# A minibinder for a Legionellaceae AB hydrolase, one change at a time

The target is an AB hydrolase-1 domain-containing protein from Legionellaceae: MITSSLTHVRDLLHAQLCYQAFITPIFLPLEKPYRDFAKRACEFIEGKRTEVIHQEFPRHHVLHRFEPQRDTNNRKILIAHGWISRAAYMARLIDSLYQQGYEVYALDFPAHGEAKGLQLPWTDAVAILRDTINQYGPFYAVIGHSFGGSMLLNTLNISGQLPNWKLKYKPECAILIASPTQMRSPVNRIAKKFKLSGHGYLQLRQVMRQQAQFDLKLIRLNHFISQIPHIPFLCIHGELDKTVNIRESIEFCKKYPDAKLRLLPEANHISVLVDERVEQLVCDFLEKPDCH

The starting design is a helical minibinder of 89 residues: SKSQFDEFLDKLNTKKYRLKEDIDHKFNMGDDLIDDYLDSGGKNREETVEKIKKLIEEIKELAEELGDEEVFDELDDDFNDEILEALIS

Predicted complex (target, then binder):
Amino acid sequence: MITSSLTHVRDLLHAQLCYQAFITPIFLPLEKPYRDFAKRACEFIEGKRTEVIHQEFPRHHVLHRFEPQRDTNNRKILIAHGWISRAAYMARLIDSLYQQGYEVYALDFPAHGEAKGLQLPWTDAVAILRDTINQYGPFYAVIGHSFGGSMLLNTLNISGQLPNWKLKYKPECAILIASPTQMRSPVNRIAKKFKLSGHGYLQLRQVMRQQAQFDLKLIRLNHFISQIPHIPFLCIHGELDKTVNIRESIEFCKKYPDAKLRLLPEANHISVLVDERVEQLVCDFLEKPDCH
Amino acid sequence: SKSQFDEFLDKLNTKKYRLKEDIDHKFNMGDDLIDDYLDSGGKNREETVEKIKKLIEEIKELAEELGDEEVFDELDDDFNDEILEALIS
């Protein structure tokens, strides 16, 4: 009896610690080539942005706005970075889009880039994307890398099903770069690292449900893919990506009728951010997103 | 390019990708069963465990046909005996 009660409390605490780790980005020092890249990327953002927007709710986040002064095409693009990344690391894509006349909003999620805080619950990421689209939209396109693409996909998926999550403006198209299409894999990975007991694992899932305050089935896109607005998608994925398996993009594109898939030989999870083929594919798609 | 598109089609048509798709679907079904259990406050726990055990056996058969040992690791992570026991305790 007492041992069973102590085990239950231990499992609850263990699951809570696992959840806290799940939502806490850990930044490690960069190797020199990446430090040089990061420095140039941050200098680009600071030197080229026309506005820095600070928003406080639900957690502090930053929008870097790039408004072209000439030859504007009057189309807005929202860009979302990956886990332990930042808006600045997408500088090459931002620059390409800016030069073609797009107004670009590049987001720093809470705890990333210039945004304050230590944690980023995924439901806050989705809420931030919803609020950004509703406040600064309509966006012609939304573009995400890795975690950011996954959060954009979840934002689009959830918006059609829950009134509190509704988008005032649906984007006209979307681009997912090396993005997970399911949440299952990251959750299982962290649960394995923490070596949760069976009860601890169920408690972790309960914590996830309580934090979401909605049915977690909604985020299993393979079950609810018909709930996503019917807009063109481009999925770009490096064939050597060991962080997010290319299967996730292949499976999504098989199930979503207007999705285009582009696999990049010799590219990995990070190199896609500086790959000229990505810039060209994105720009071509944005010119004719409905072209098959 | 055409070669990249042809390569994509070959991967879509392989039996290995079809088996991976079936496996992923069944994992998602198992996740749904656990969520339904948690939503109900533990109602129908024996039925839930029996349905998950059936899914486990189906996934194992598909994983053997695929030859992918990582699927067995995923089963142990997601639907191991400790989790099944917790569902009924």

The site is mostly helical and rich in positive side chains, including the target's R184, K192, R205, R209, K217, R220 and R247. Beside them lies a less polar patch around G198, Y201 and L202. The binder lays its first helix along the site and approaches that patch with its fourth.

Every structure and every shift in binding described here is a computed prediction, with no measurement to confirm it. Each mutant is compared with the running best, which begins as the starting design.

## The start of the first helix

Does Q4G gain or lose affinity relative to the running best? Neither, according to the prediction. The binder's Q4 only grazes the target's R262, and glycine makes no lasting contact, so there seems to be little to lose. The starting design stays.

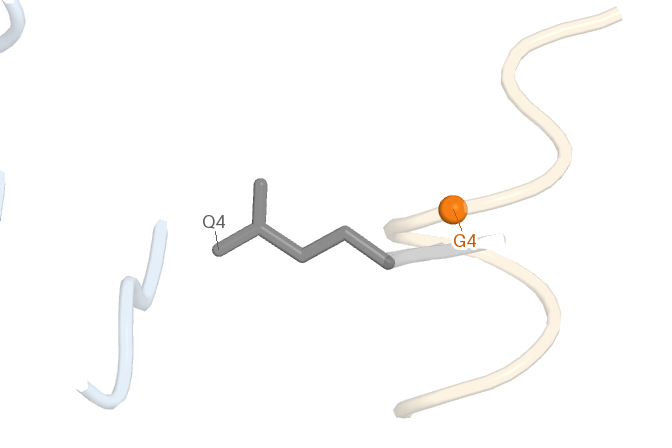
Q4G, with the old binder laid onto the new pose and no target residue near enough to draw; in the close-ups, old side chains are gray, new ones orange and target residues blue. Dashes in these pictures mark polar contacts in a single prediction; the text follows the consensus of the predictions, so the two can differ.

## The fourth helix and the patch around L202

What does L87K do to the interaction? It is predicted to loosen it greatly. The binder's L87 rests against the target's L202, while the lysine mutant has no reliable pose. Its contacts are therefore unknown, but a positive charge is probably a poor replacement for a greasy contact on such a basic target.

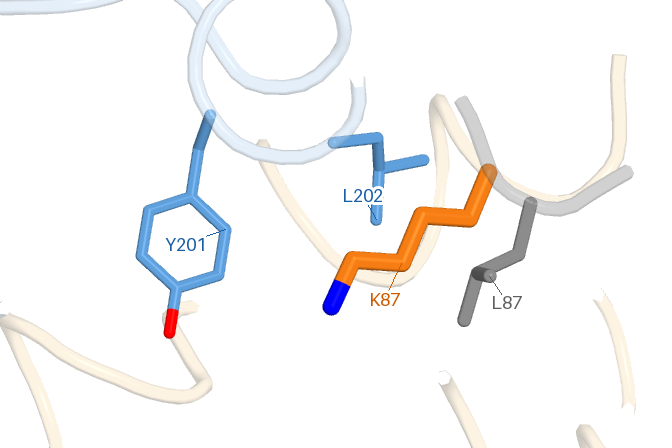
L87K laid onto the earlier design's pose, beside the target's Y201 and L202.

Is A86H an improvement on the running best? No, it is a large step backward in predicted binding. The binder's A86 nestles against the target's G198, H199 and L202. Histidine keeps the latter two but loses G198. Glycine lets a neighbor come right up to the backbone, and the ring likely prevents that close approach.

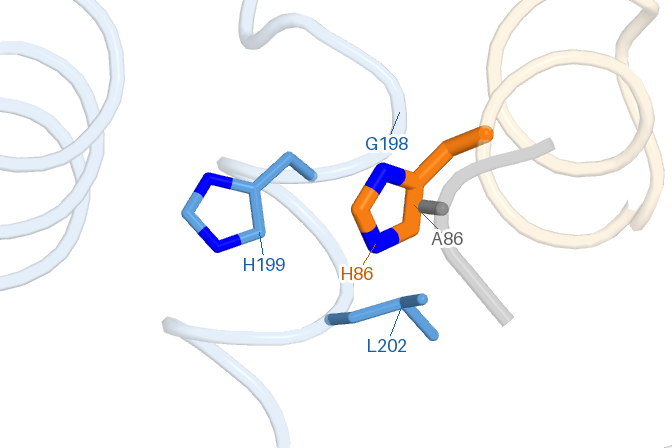
A86H with the target's G198, H199 and L202.

Does the smaller change A86V gain or lose affinity? It loses predicted affinity, though less than histidine does. Valine also touches the target's H199 and L202 without G198, and a new contact between the binder's I83 and L202 fails to compensate. Even a modest nonpolar branch appears too bulky, so alanine stays.

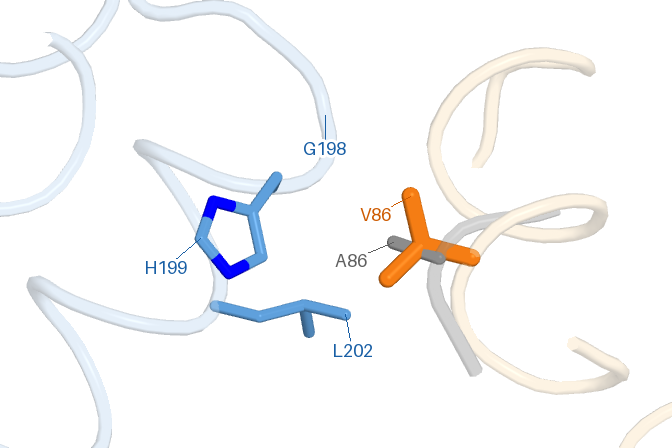
A86V with the target's G198, H199 and L202.

What does I83V do to the interaction? Nothing notable; it holds in the model. The binder's I83 lies against the target's G198 and Y201, and the shorter valine retains only Y201. That nonpolar contact may be enough here. With no gain, the change is not kept.

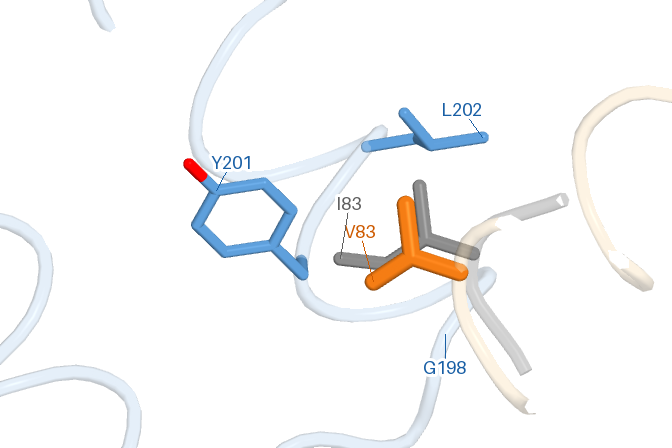
I83V with the target's G198, Y201 and L202.

## Along the first helix

Is F27Y an improvement? No, predicted binding takes a step backward. The binder's F27 leans on the target's R184, and tyrosine does the same. The contacts don't explain the loss, though the added hydroxyl may give up water without finding a partner.

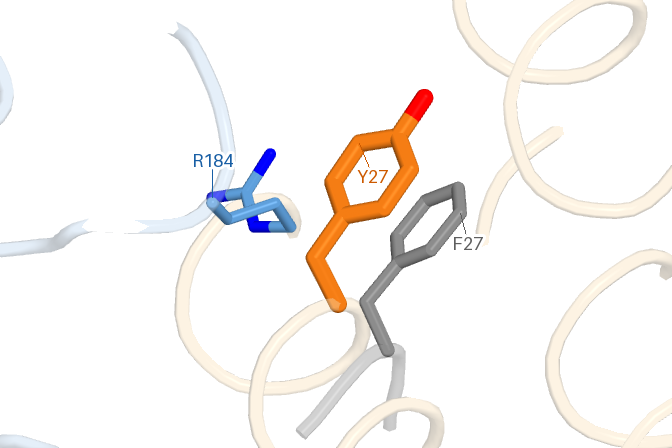
F27Y beside the target's R184.

Does Q4F gain or lose affinity? It is predicted to lose a great deal. Glutamine's glancing contact with the target's R262 gives way to a complex that cannot be placed with confidence. Since glycine is tolerated, the large ring might crowd this edge, but that is only a guess.

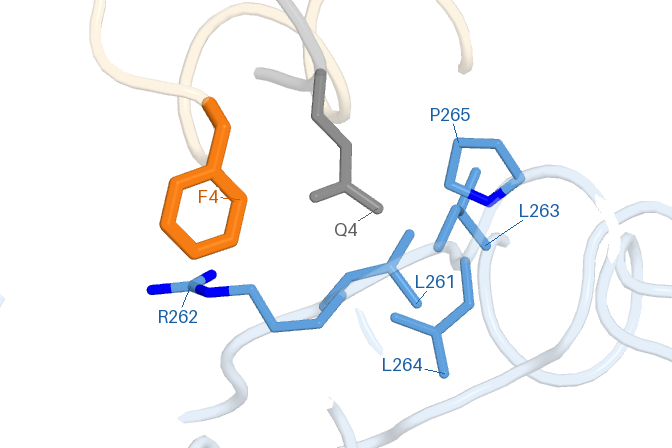
Q4F laid onto the earlier design's pose, near the target's L261, R262, L263, L264 and P265.

## Around the target's R184 and N188

What does D78N do to the interaction? It tightens the predicted interaction, and this mutant becomes the running best. The binder's D78, in the third helix, forms a salt bridge with the target's R184 and a hydrogen bond with N188. Asparagine keeps that hydrogen bond and simply rests against R184.

Meanwhile the binder's D24 picks up a salt bridge to R184, a hydrogen bond to Q182 and contact with E251, while its F8 leaves the target's I250. Removing the charge may free the arginine for a better-placed partner.

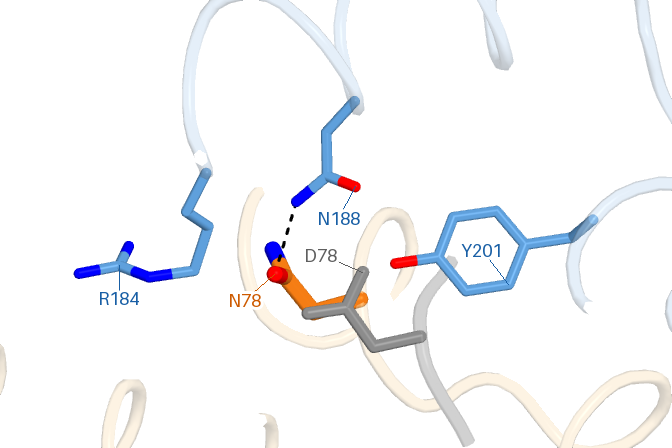
D78N with the target's R184, N188 and Y201.

Is E74Y an improvement on this new running best? No, the model makes it a large step backward. The binder's E74 forms salt bridges with both R184 and R247 of the target. Tyrosine merely touches R247, and the binder's N28 also loses contact with the target's R220. An acid shared by two arginines looks hard to replace.

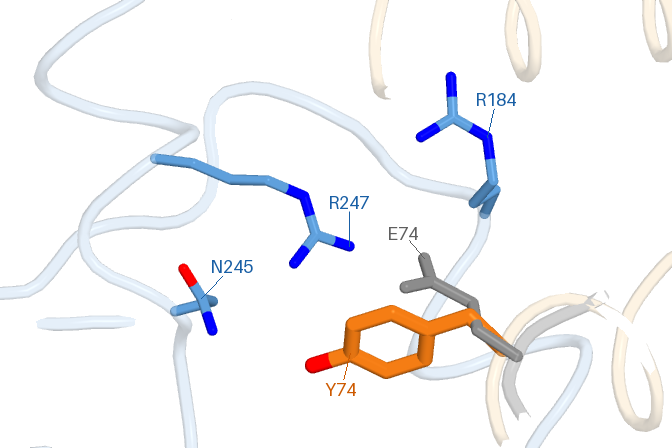
E74Y with the target's R184, N245 and R247.

Does D77R gain or lose affinity? Neither, in the prediction. The binder's D77 pairs with the target's K192. Arginine gives up that salt bridge and lies against N188, R189 and K192, its charge uncomfortably near R189. However, the binder's neighboring D76 takes over the bridge to K192, which may cushion the reversal. The running best keeps D77.

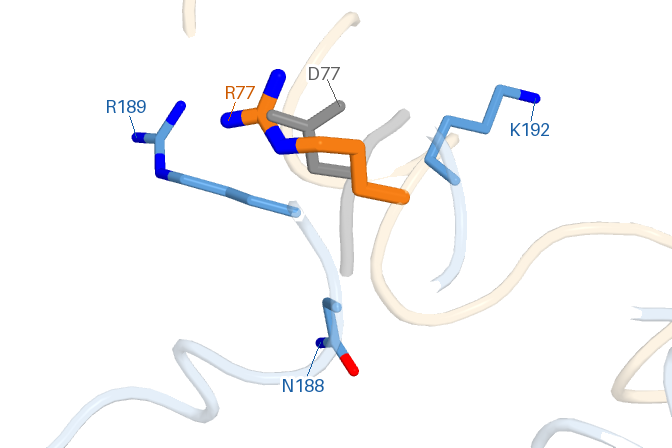
D77R with the target's N188, R189 and K192.

What does F27Y do now that N78 is in place? It loosens the modelled interaction sharply. Either ring still sits against the target's R184, but the binder's E74 loses its salt bridge to that arginine. The binder's Y17 also leaves the target's I250 as F8 and L12 reach it, and N28 leaves R220. The hydroxyl may unsettle the arrangement around R184; in both backgrounds, phenylalanine fares better.

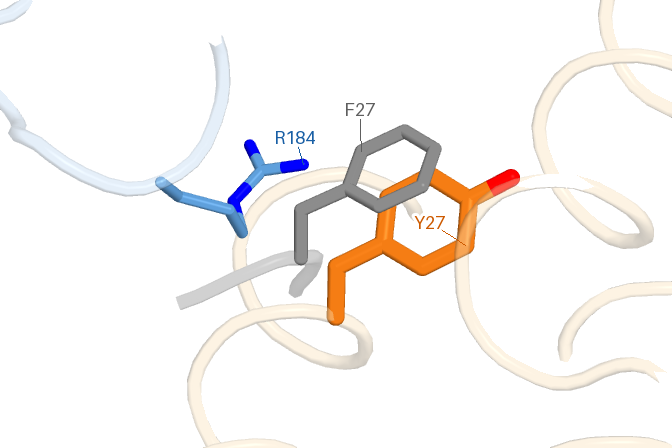
F27Y in the D78N background, beside the target's R184.

Is N78K an improvement? No, it is a step backward in predicted binding. Lysine touches the target's N188 without asparagine's hydrogen bond and brings a positive charge close to R184. The binder's F27 and N28 both lose their hold on that arginine, plausibly because repulsion displaces it. Of the three side chains tried at position 78, the neutral amide does best, and it stays.

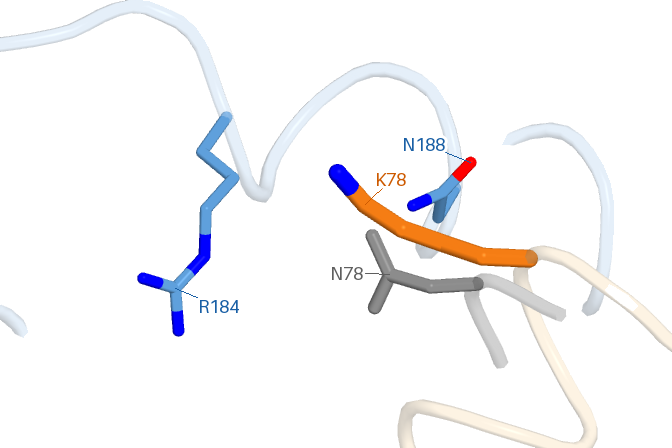
N78K with the target's R184 and N188.

## The first helix and the side near I250

Does E7K gain or lose affinity? The prediction shows neither. Position 7 of the binder has no stable contact with the target as glutamate or as lysine, which probably explains the tolerance. The binder's F8 newly meets the target's R262, and L12 reaches I250 and K254, but these bring no clear benefit and the change is dropped.

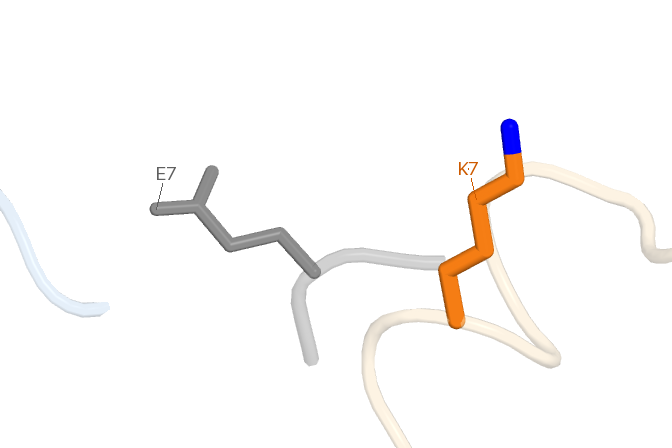
E7K, with the old binder laid onto the new pose and no target residue near enough to draw.

What does K20L do to the interaction? It is predicted to tighten it, and K20L/D78N becomes the running best. The binder's K20 lies against the target's R247, itself a positive residue. Leucine keeps that contact and adds I246 and I250, a nonpolar surface that likely suits it better than it suits lysine.

Nearby, the binder's Y17, I23 and D24 gain contacts with the target's L263, R247 and E248, respectively. Hydrogen bonds from D24 and N28 to the target's Q182 disappear, apparently an affordable price.

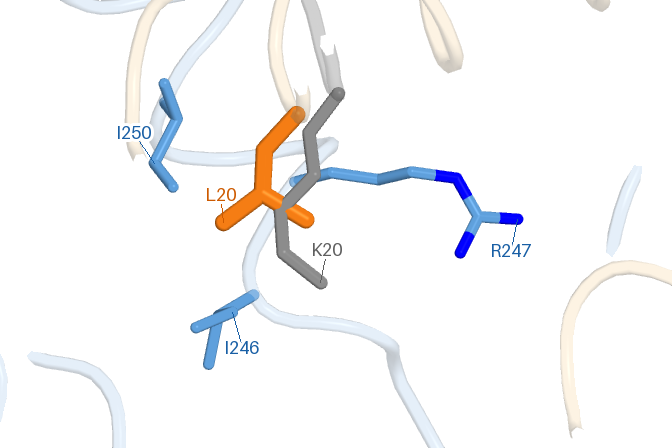
K20L with the target's I246, R247 and I250.

## The fourth helix at H199

Is A86T an improvement on the running best? No, it is a large step backward in computed binding. Threonine keeps alanine's contacts with the target's G198, H199 and L202 and even adds a hydrogen bond to the backbone of H199, so the local contacts don't explain the loss.

Farther away, the binder's N28 regains its bond to Q182, but E21 and H25 lose interactions with the target's E251, and D24 leaves E248. As with histidine and valine, extra bulk may be the trouble, perhaps shifting how the whole binder sits.

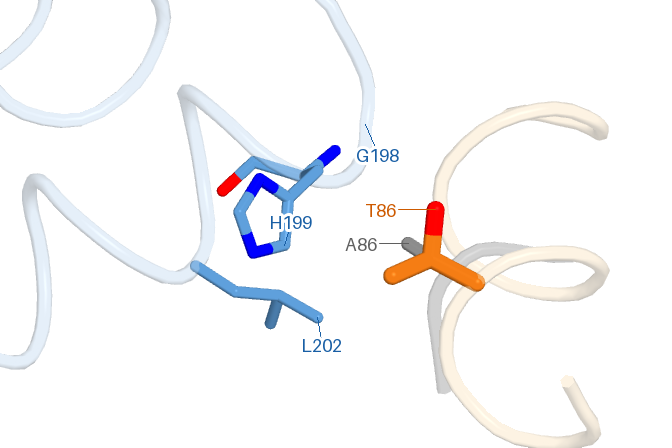
A86T with the target's G198, H199 and L202.

## What this target wants

The best design overall is K20L/D78N, which has a confidently modelled interface and far better predicted binding than the start: SKSQFDEFLDKLNTKKYRLLEDIDHKFNMGDDLIDDYLDSGGKNREETVEKIKKLIEEIKELAEELGDEEVFDELDDNFNDEILEALIS

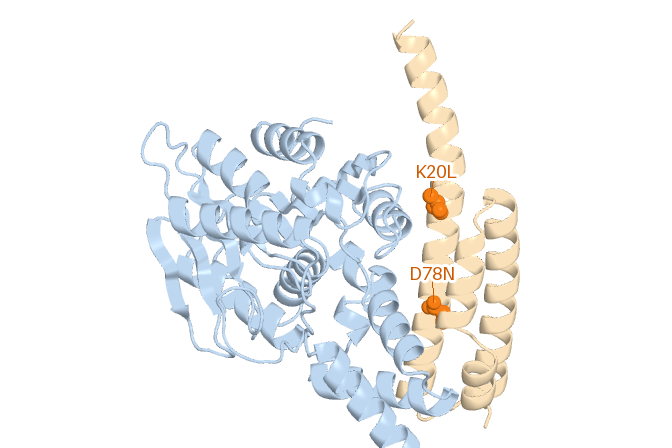
The whole final complex, with the target pale blue, the binder pale orange and the side chains that differ from the start as orange spheres.

The predictions favor acids placed where the target's basic residues can reach them. The binder's E74 and D24 both pair with R184 and R247, while D31, D32, D35, D36 and D39 meet the cluster of R205, R209, K217 and R220. Of these, only E74 is tested directly. Charge matching has limits, though: position 78 prefers a neutral amide bonding to the target's N188 over either aspartate or lysine.

They also favor well-fitted nonpolar side chains: leucine at binder position 20 against I246 and I250, phenylalanine at 27 against R184, alanine at 86 against G198, and leucine at 87 against L202. Position 83 accepts isoleucine or valine against Y201, and positions 7 and 77 tolerate a charge reversal.

The predictions argue against anything larger than alanine at 86, tyrosine at 27 or 74, lysine at 78 or 87, and phenylalanine at 4.